Biochemist: Let's start with the two chains. The target is a glycosyltransferase, possibly one domain of a longer protein.
Target sequence: MTHTIGIVAHTKRAEQAHRLMETVGAAYMSIDNGTLGCETNHRKVWQHLTRHNTNWLVVLEDDAIPCNNFRDQLDAALAVAPTPVVSLYLGRERPREYQQRIAKAADTTAHWLTCRRLLHAVGIAIHADLVPHMLNQLPNGKPIDEAISAWARHQGHTIAYTWPSLIDHADTPSLTGRRGPAPGRVAWRHGDRDQWTSDTHPL
Starting binder, a 72-residue minibinder: MDPLGRPLVEIDKPGSPGAVRLTAEDFWDLWNSPLTDPAYARSILRERGRISGAEADRVLAILQRAARAERQ
How does the binder sit?

Structural biologist: Its first strand, L8 to D12, pairs with the target strand running through Y28 to D32. Binder E10 also forms a salt bridge with target K44. Helix 1 lays A24, F27, W28 and W31 over target A14, E15, H18 and M21, while helix 3 brings I62, A66 and E70 near T11, E15 and N33. The structures and the rankings alike are computed, not measured, so real binding remains unknown.

Biochemist: The first candidate carries P14N+A24S. Binder P14 is a loop residue just grazing target N33. A24, on helix 1, packs against M21, and its backbone H-bonds to H18. What happens?

Structural biologist: It ranks worse, so the starting design remains the baseline. N14 now packs on N33, and S24 adds a side-chain H-bond to H18 while losing the M21 packing. The contacts don't say which mutation does the harm.

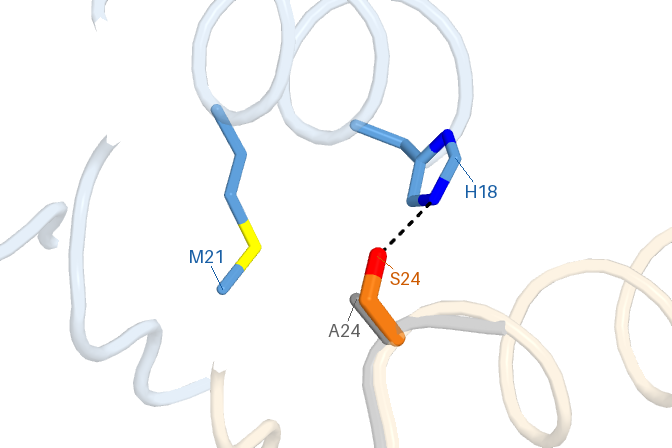
Close-up of A24S, with the old side chain in gray, the new one in orange and target residues H18 and M21 in blue. In every panel, a dashed line is a polar contact in that particular model; only those that persist from model to model count as bonds in the text.

Biochemist: Next is D12H, at the end of the binder's pairing strand. D12 bonds with the backbone of I31, H-bonds to N33 and T35, and packs on L36. Does histidine suit that spot?

Structural biologist: This candidate ranks better and becomes the baseline. H12 keeps the I31 pairing, the T35 H-bond and the L36 packing, but drops the bond to N33. Nothing in those contacts accounts for the gain.

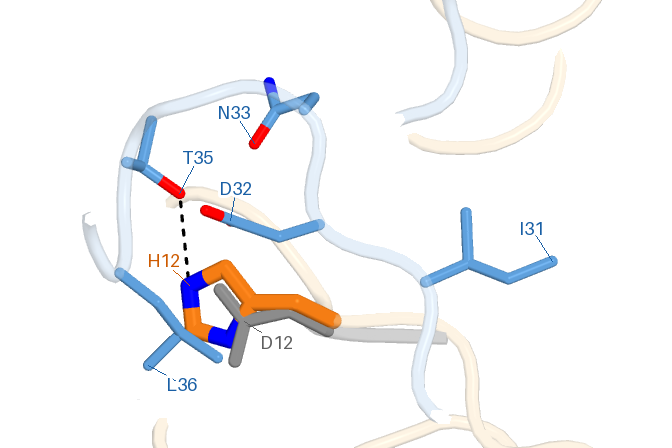
Close-up of D12H beside target residues I31, D32, N33, T35 and L36.

Biochemist: With H12 in place, consider I62N+E70D on helix 3. I62 packs on target N33, and E70 sits near E15, which has the same charge.

Structural biologist: The pair is predicted to bind more weakly, and the baseline stands. N62 still packs on N33, while the shorter D70 has no steady contact. Swapping a greasy side chain for a polar one may cost something at 62, but the two changes aren't separated.

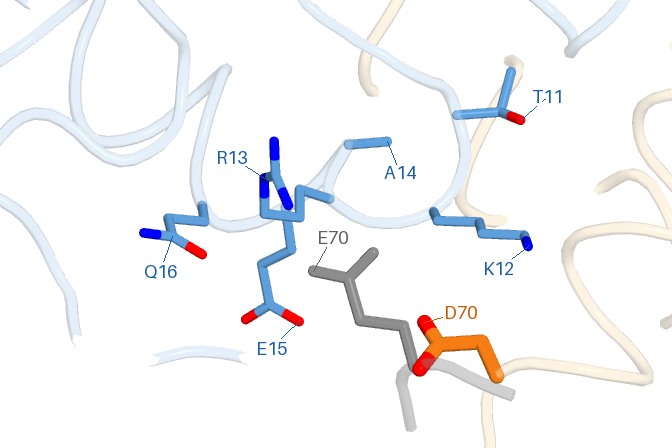
Close-up of E70D, with target residues T11, K12, R13, A14, E15 and Q16.

Biochemist: Now P7V+F27Y. P7 is in the loop before the strand, brushing M21, A26 and A27. F27 is on helix 1, packed against H18, M29 and I31. Tyrosine would add a hydroxyl there.

Structural biologist: It ranks far worse and is set aside. Y27 keeps all of F27's packing and gains an H-bond to the backbone of A14, and V7 packs on A27. However, H12 loses its H-bond to T35 and A24 its packing on M21. Which mutation is to blame stays open.

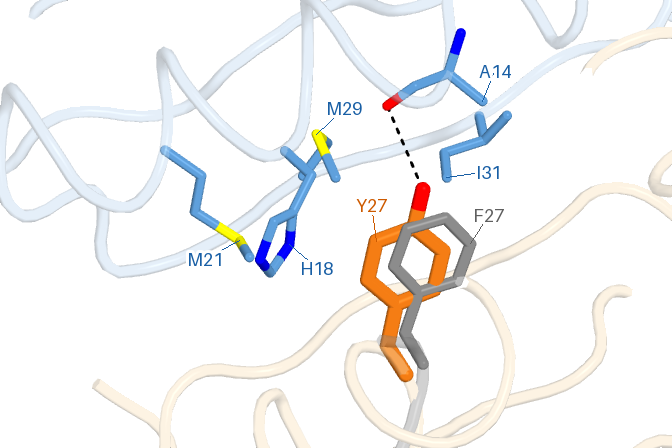
Close-up of F27Y among target residues A14, H18, M21, M29 and I31.

Biochemist: The next candidate is L8R+E10D, both on the pairing strand. L8 packs on Y28 and pairs with A27 and M29. E10 pairs with M29 and I31, H-bonds to Y28 and reaches K44.

Structural biologist: It ranks worse, so the baseline is unchanged. The backbone pairing survives, but R8 no longer packs on Y28, and D10 loses the salt bridge to K44 while keeping its Y28 contacts. Either loss could contribute.

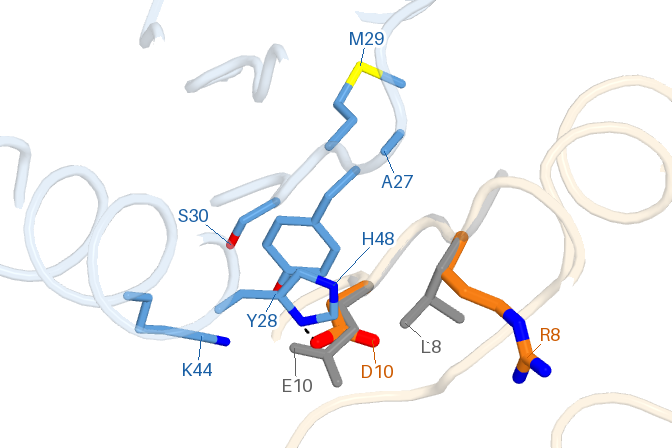
Close-up of L8R and E10D, with target residues A27, Y28, M29, S30, K44 and H48.

Biochemist: What about L8V+H12D? It trims the leucine that packs on Y28 and returns position 12, which touches I31, T35 and L36, to aspartate.

Structural biologist: This one is predicted to bind more tightly than nothing we'd keep: it ranks worse than the baseline. V8 holds all of L8's contacts, and D12 regains its bond to N33. That fits the earlier preference for H12, though V8 may share the blame.

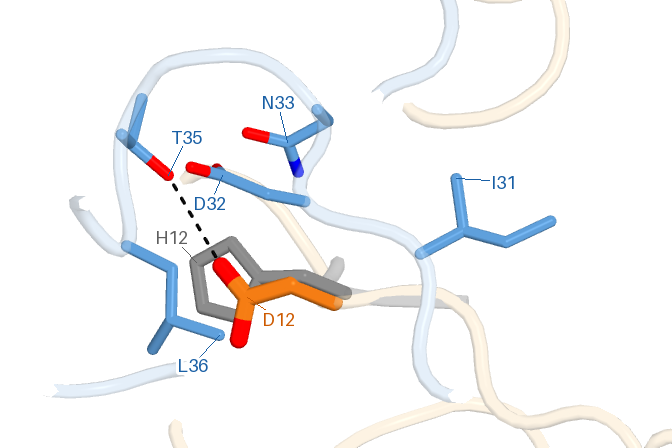
Close-up of H12D, with target residues I31, D32, N33, T35 and L36.

Biochemist: E10D returns, now paired with A24S. In the baseline, E10 holds Y28 and the salt bridge to K44, and A24 packs on M21.

Structural biologist: The pair ranks better and is carried forward, so the baseline now has D10, H12 and S24. D10 keeps the Y28 contacts without the K44 salt bridge. S24 still packs on M21 and H-bonds to H18 through both backbone and side chain. The added polar contact may help, but neither mutation is tested alone.

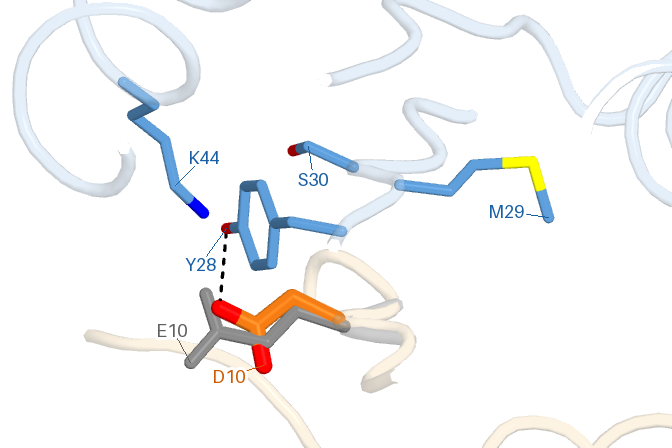
Close-up of E10D near target residues Y28, M29, S30 and K44.

Biochemist: Now D10L+I11V. D10 H-bonds to Y28 and pairs with M29 and I31; its neighbor I11 only grazes I31.

Structural biologist: It is predicted to bind far more weakly, and the baseline stays. L10 gains packing on S30 and H48 but can't make the side-chain H-bond to Y28. V11 packs on I31. Losing an acid near K44 is a plausible cause, though I11V came along with it.

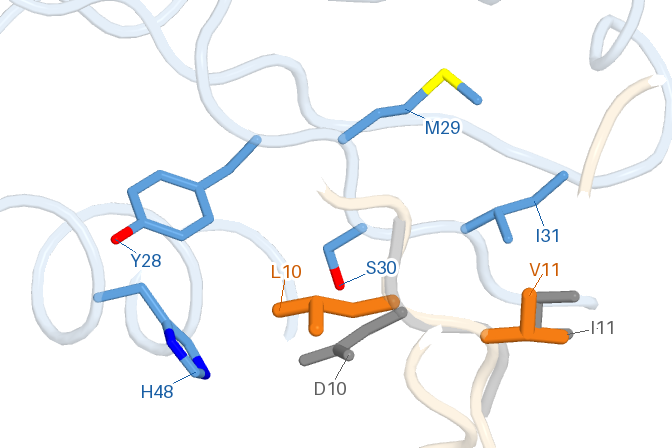
Close-up of D10L and I11V, with target residues Y28, M29, S30, I31 and H48.

Biochemist: M1Q+A54P sits further out. M1 is in the leading loop and A54 on helix 3, and neither touches the target steadily.

Structural biologist: The ranking is essentially unchanged, so neither mutation is kept. Q1 grazes R51 and P54 touches nothing, which agrees with so small an effect.

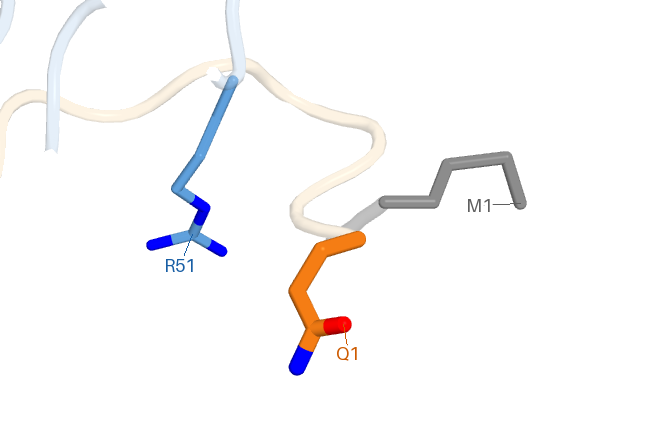
Close-up of M1Q beside target residue R51.

Biochemist: Then P7A, on its own. P7 packs on A27 from the loop leading into the strand.

Structural biologist: It ranks far worse and is dropped. The model can't settle on a reliable placement for this binder, so contacts can't be compared. Alanine is smaller and lacks proline's rigidity, which may leave the loop less well held.

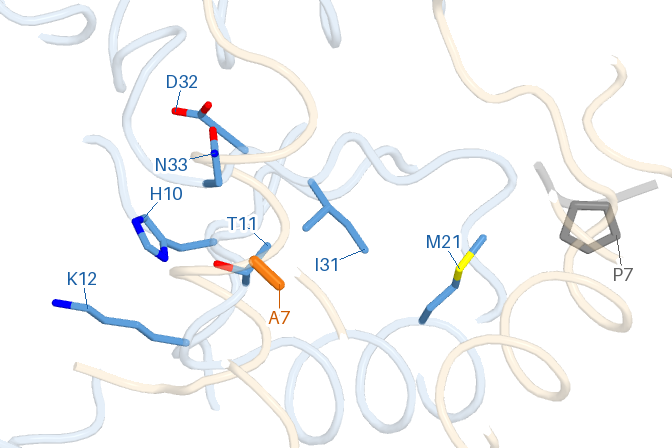
Close-up of P7A, with the variant laid onto the earlier design's pose and target residues H10, T11, K12, M21, I31, D32 and N33 shown.

Biochemist: D10F+I62N puts an aromatic ring where D10 H-bonds to Y28, and an amide where I62 packs on N33.

Structural biologist: This candidate ranks far worse; the baseline holds. F10 packs on Y28, S30 and H48, and N62 H-bonds to the backbone of N33. Even with these extra contacts, the acid at 10 is gone, which may matter near K44. I62N could also contribute.

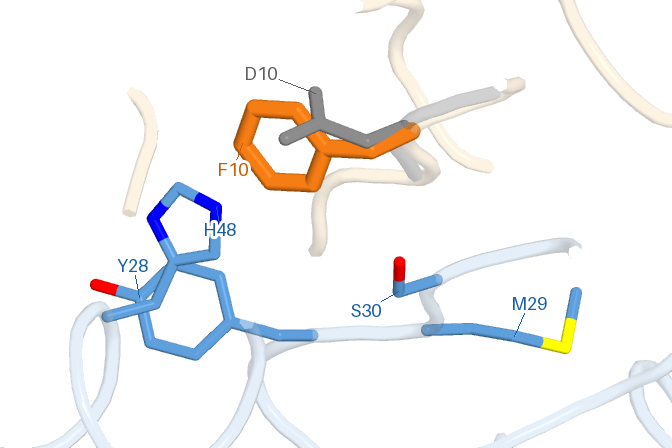
Close-up of D10F, with target residues Y28, M29, S30 and H48.

Biochemist: Next, L4F+E70S. L4 is a loop residue without steady contacts, and E70 again lies close to the like-charged E15.

Structural biologist: There is no real change in rank, so the baseline stays. F4 now packs on R51 and H52, while S70 touches nothing steadily. Removing the like charge brings no visible net benefit, though L4F could mask an effect.

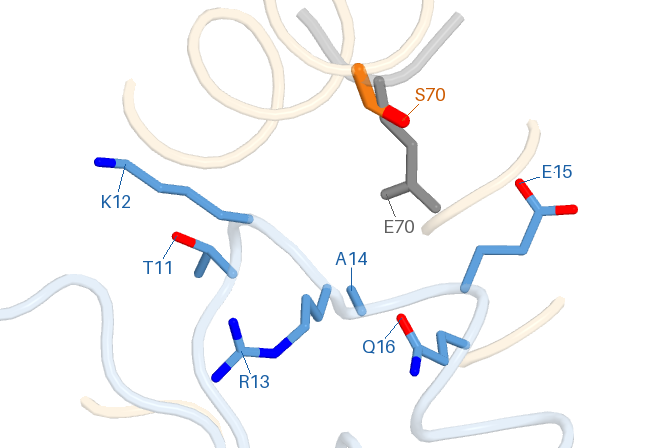
Close-up of E70S among target residues T11, K12, R13, A14, E15 and Q16.

Biochemist: M1Q comes back with P34V. P34 is on helix 1, and neither old residue has a steady target contact.

Structural biologist: It ranks better and is carried forward, so Q1 and V34 join the baseline. Q1 grazes H48 and R51, while V34 touches nothing. Elsewhere, W31 H-bonds to E15, E70 packs on R13, and I62 moves from N33 to T11. The contacts don't show which mutation drives the gain.

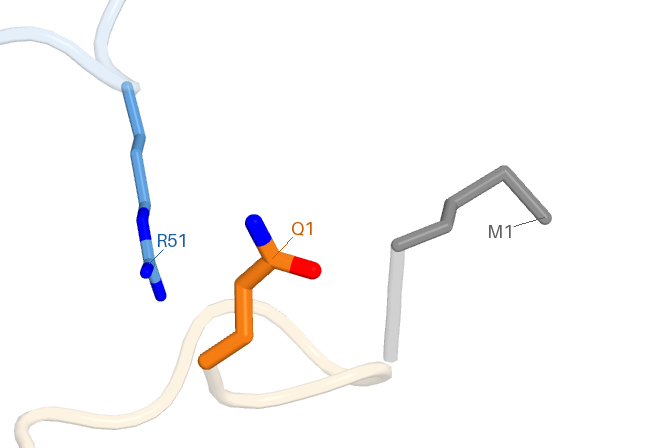
Close-up of M1Q, with the old binder laid onto the new pose and target residue R51 shown.

Biochemist: Consider W28H+A66E. W28, on helix 1, packs on E15 and H18; A66, on helix 3, packs on T11.

Structural biologist: It ranks about level, and the baseline remains. H28 keeps H18 but gives up E15, and E66 packs on both T11 and K12. W31 loses its H-bond to E15. Gains and losses may offset each other.

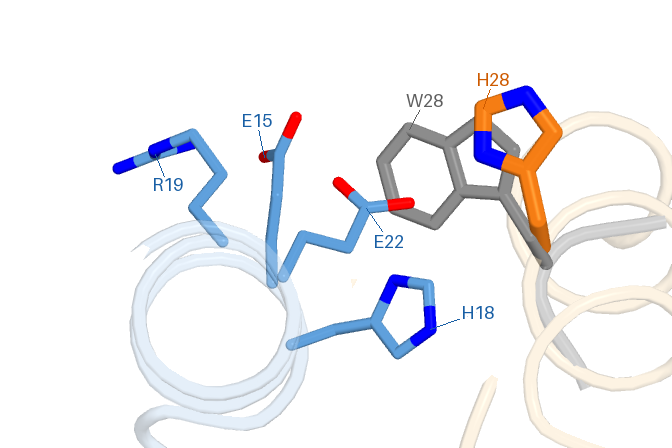
Close-up of W28H, with target residues E15, H18, R19 and E22.

Biochemist: V9A shortens a strand residue that packs on M21, M29 and I31. Is that side chain needed?

Structural biologist: The predictions say it helps: without it, the candidate ranks worse, and V9 stays. A9 only grazes M29, although F27 regains packing there. The smaller side chain probably leaves too little hydrophobic contact.

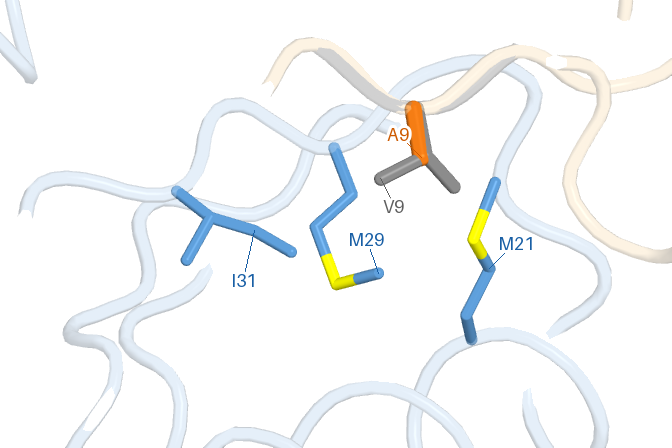
Close-up of V9A beside target residues M21, M29 and I31.

Biochemist: And S24Y, a much larger residue on helix 1? S24 packs on M21 and H-bonds to H18 through both backbone and side chain.

Structural biologist: It is predicted to bind more weakly, so S24 stays. Y24 keeps M21 and H-bonds to the backbone of H18, but W28 loses E15 and E70 loses its bond to the backbone of Q16. The bulk may disturb its neighbors.

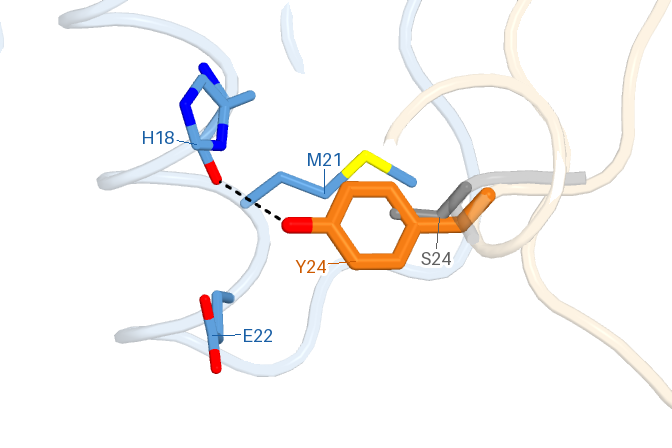
Close-up of S24Y, with target residues H18, M21 and E22.

Biochemist: W28L replaces the tryptophan on E15 and H18 with a smaller, non-aromatic side chain.

Structural biologist: The rank barely moves, and W28 is retained. L28 still packs on H18 but not E15; W31's H-bond and R71's salt bridge, both to E15, disappear. Keeping H18 covered may be enough here.

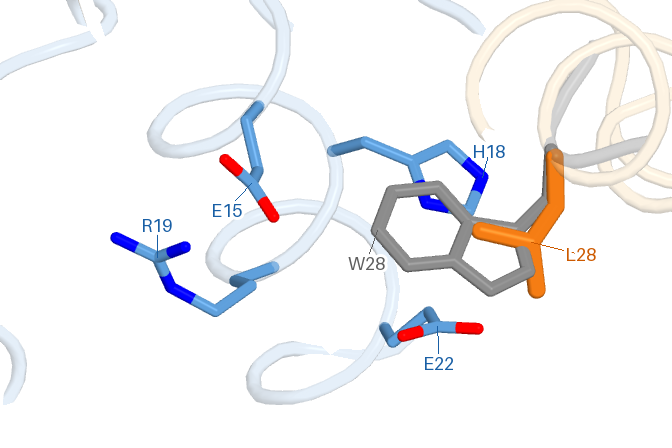
Close-up of W28L, with target residues E15, H18, R19 and E22.

Biochemist: Which design stands at the end?

Structural biologist: The baseline with M1Q, E10D, D12H, A24S and P34V, which ranks far better than the start.
Final binder: QDPLGRPLVDIHKPGSPGAVRLTSEDFWDLWNSVLTDPAYARSILRERGRISGAEADRVLAILQRAARAERQ

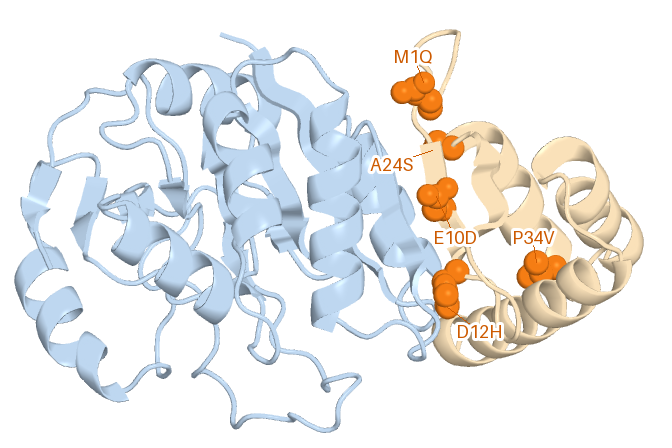
The whole final complex, with the target in pale blue, the binder in pale orange and the side chains that differ from the start as orange spheres.

Biochemist: So what does this target want from a binder?

Structural biologist: The predictions favor a strand pairing with A27, M29 and I31. Within it, keep valine at 9 for M21, M29 and I31, and an acid at 10 for Y28 and K44; leucine and phenylalanine there both fare far worse, albeit with companion mutations. Histidine at 12 is favored over aspartate, for reasons the contacts don't reveal. Keep P7, since alanine alone is costly.

On helix 1, small, polar S24 suits H18 and M21 better than tyrosine does, though its advantage over alanine is unproven. Position 28 tolerates change if H18 stays covered. F27 is best left alone, because tyrosine was tried only alongside P7V. On helix 3, asparagine at 62 appears only in losing pairs, so a hydrophobic residue is the safer choice, while E70 remains unresolved. The separate contributions of Q1 and V34 are unknown too.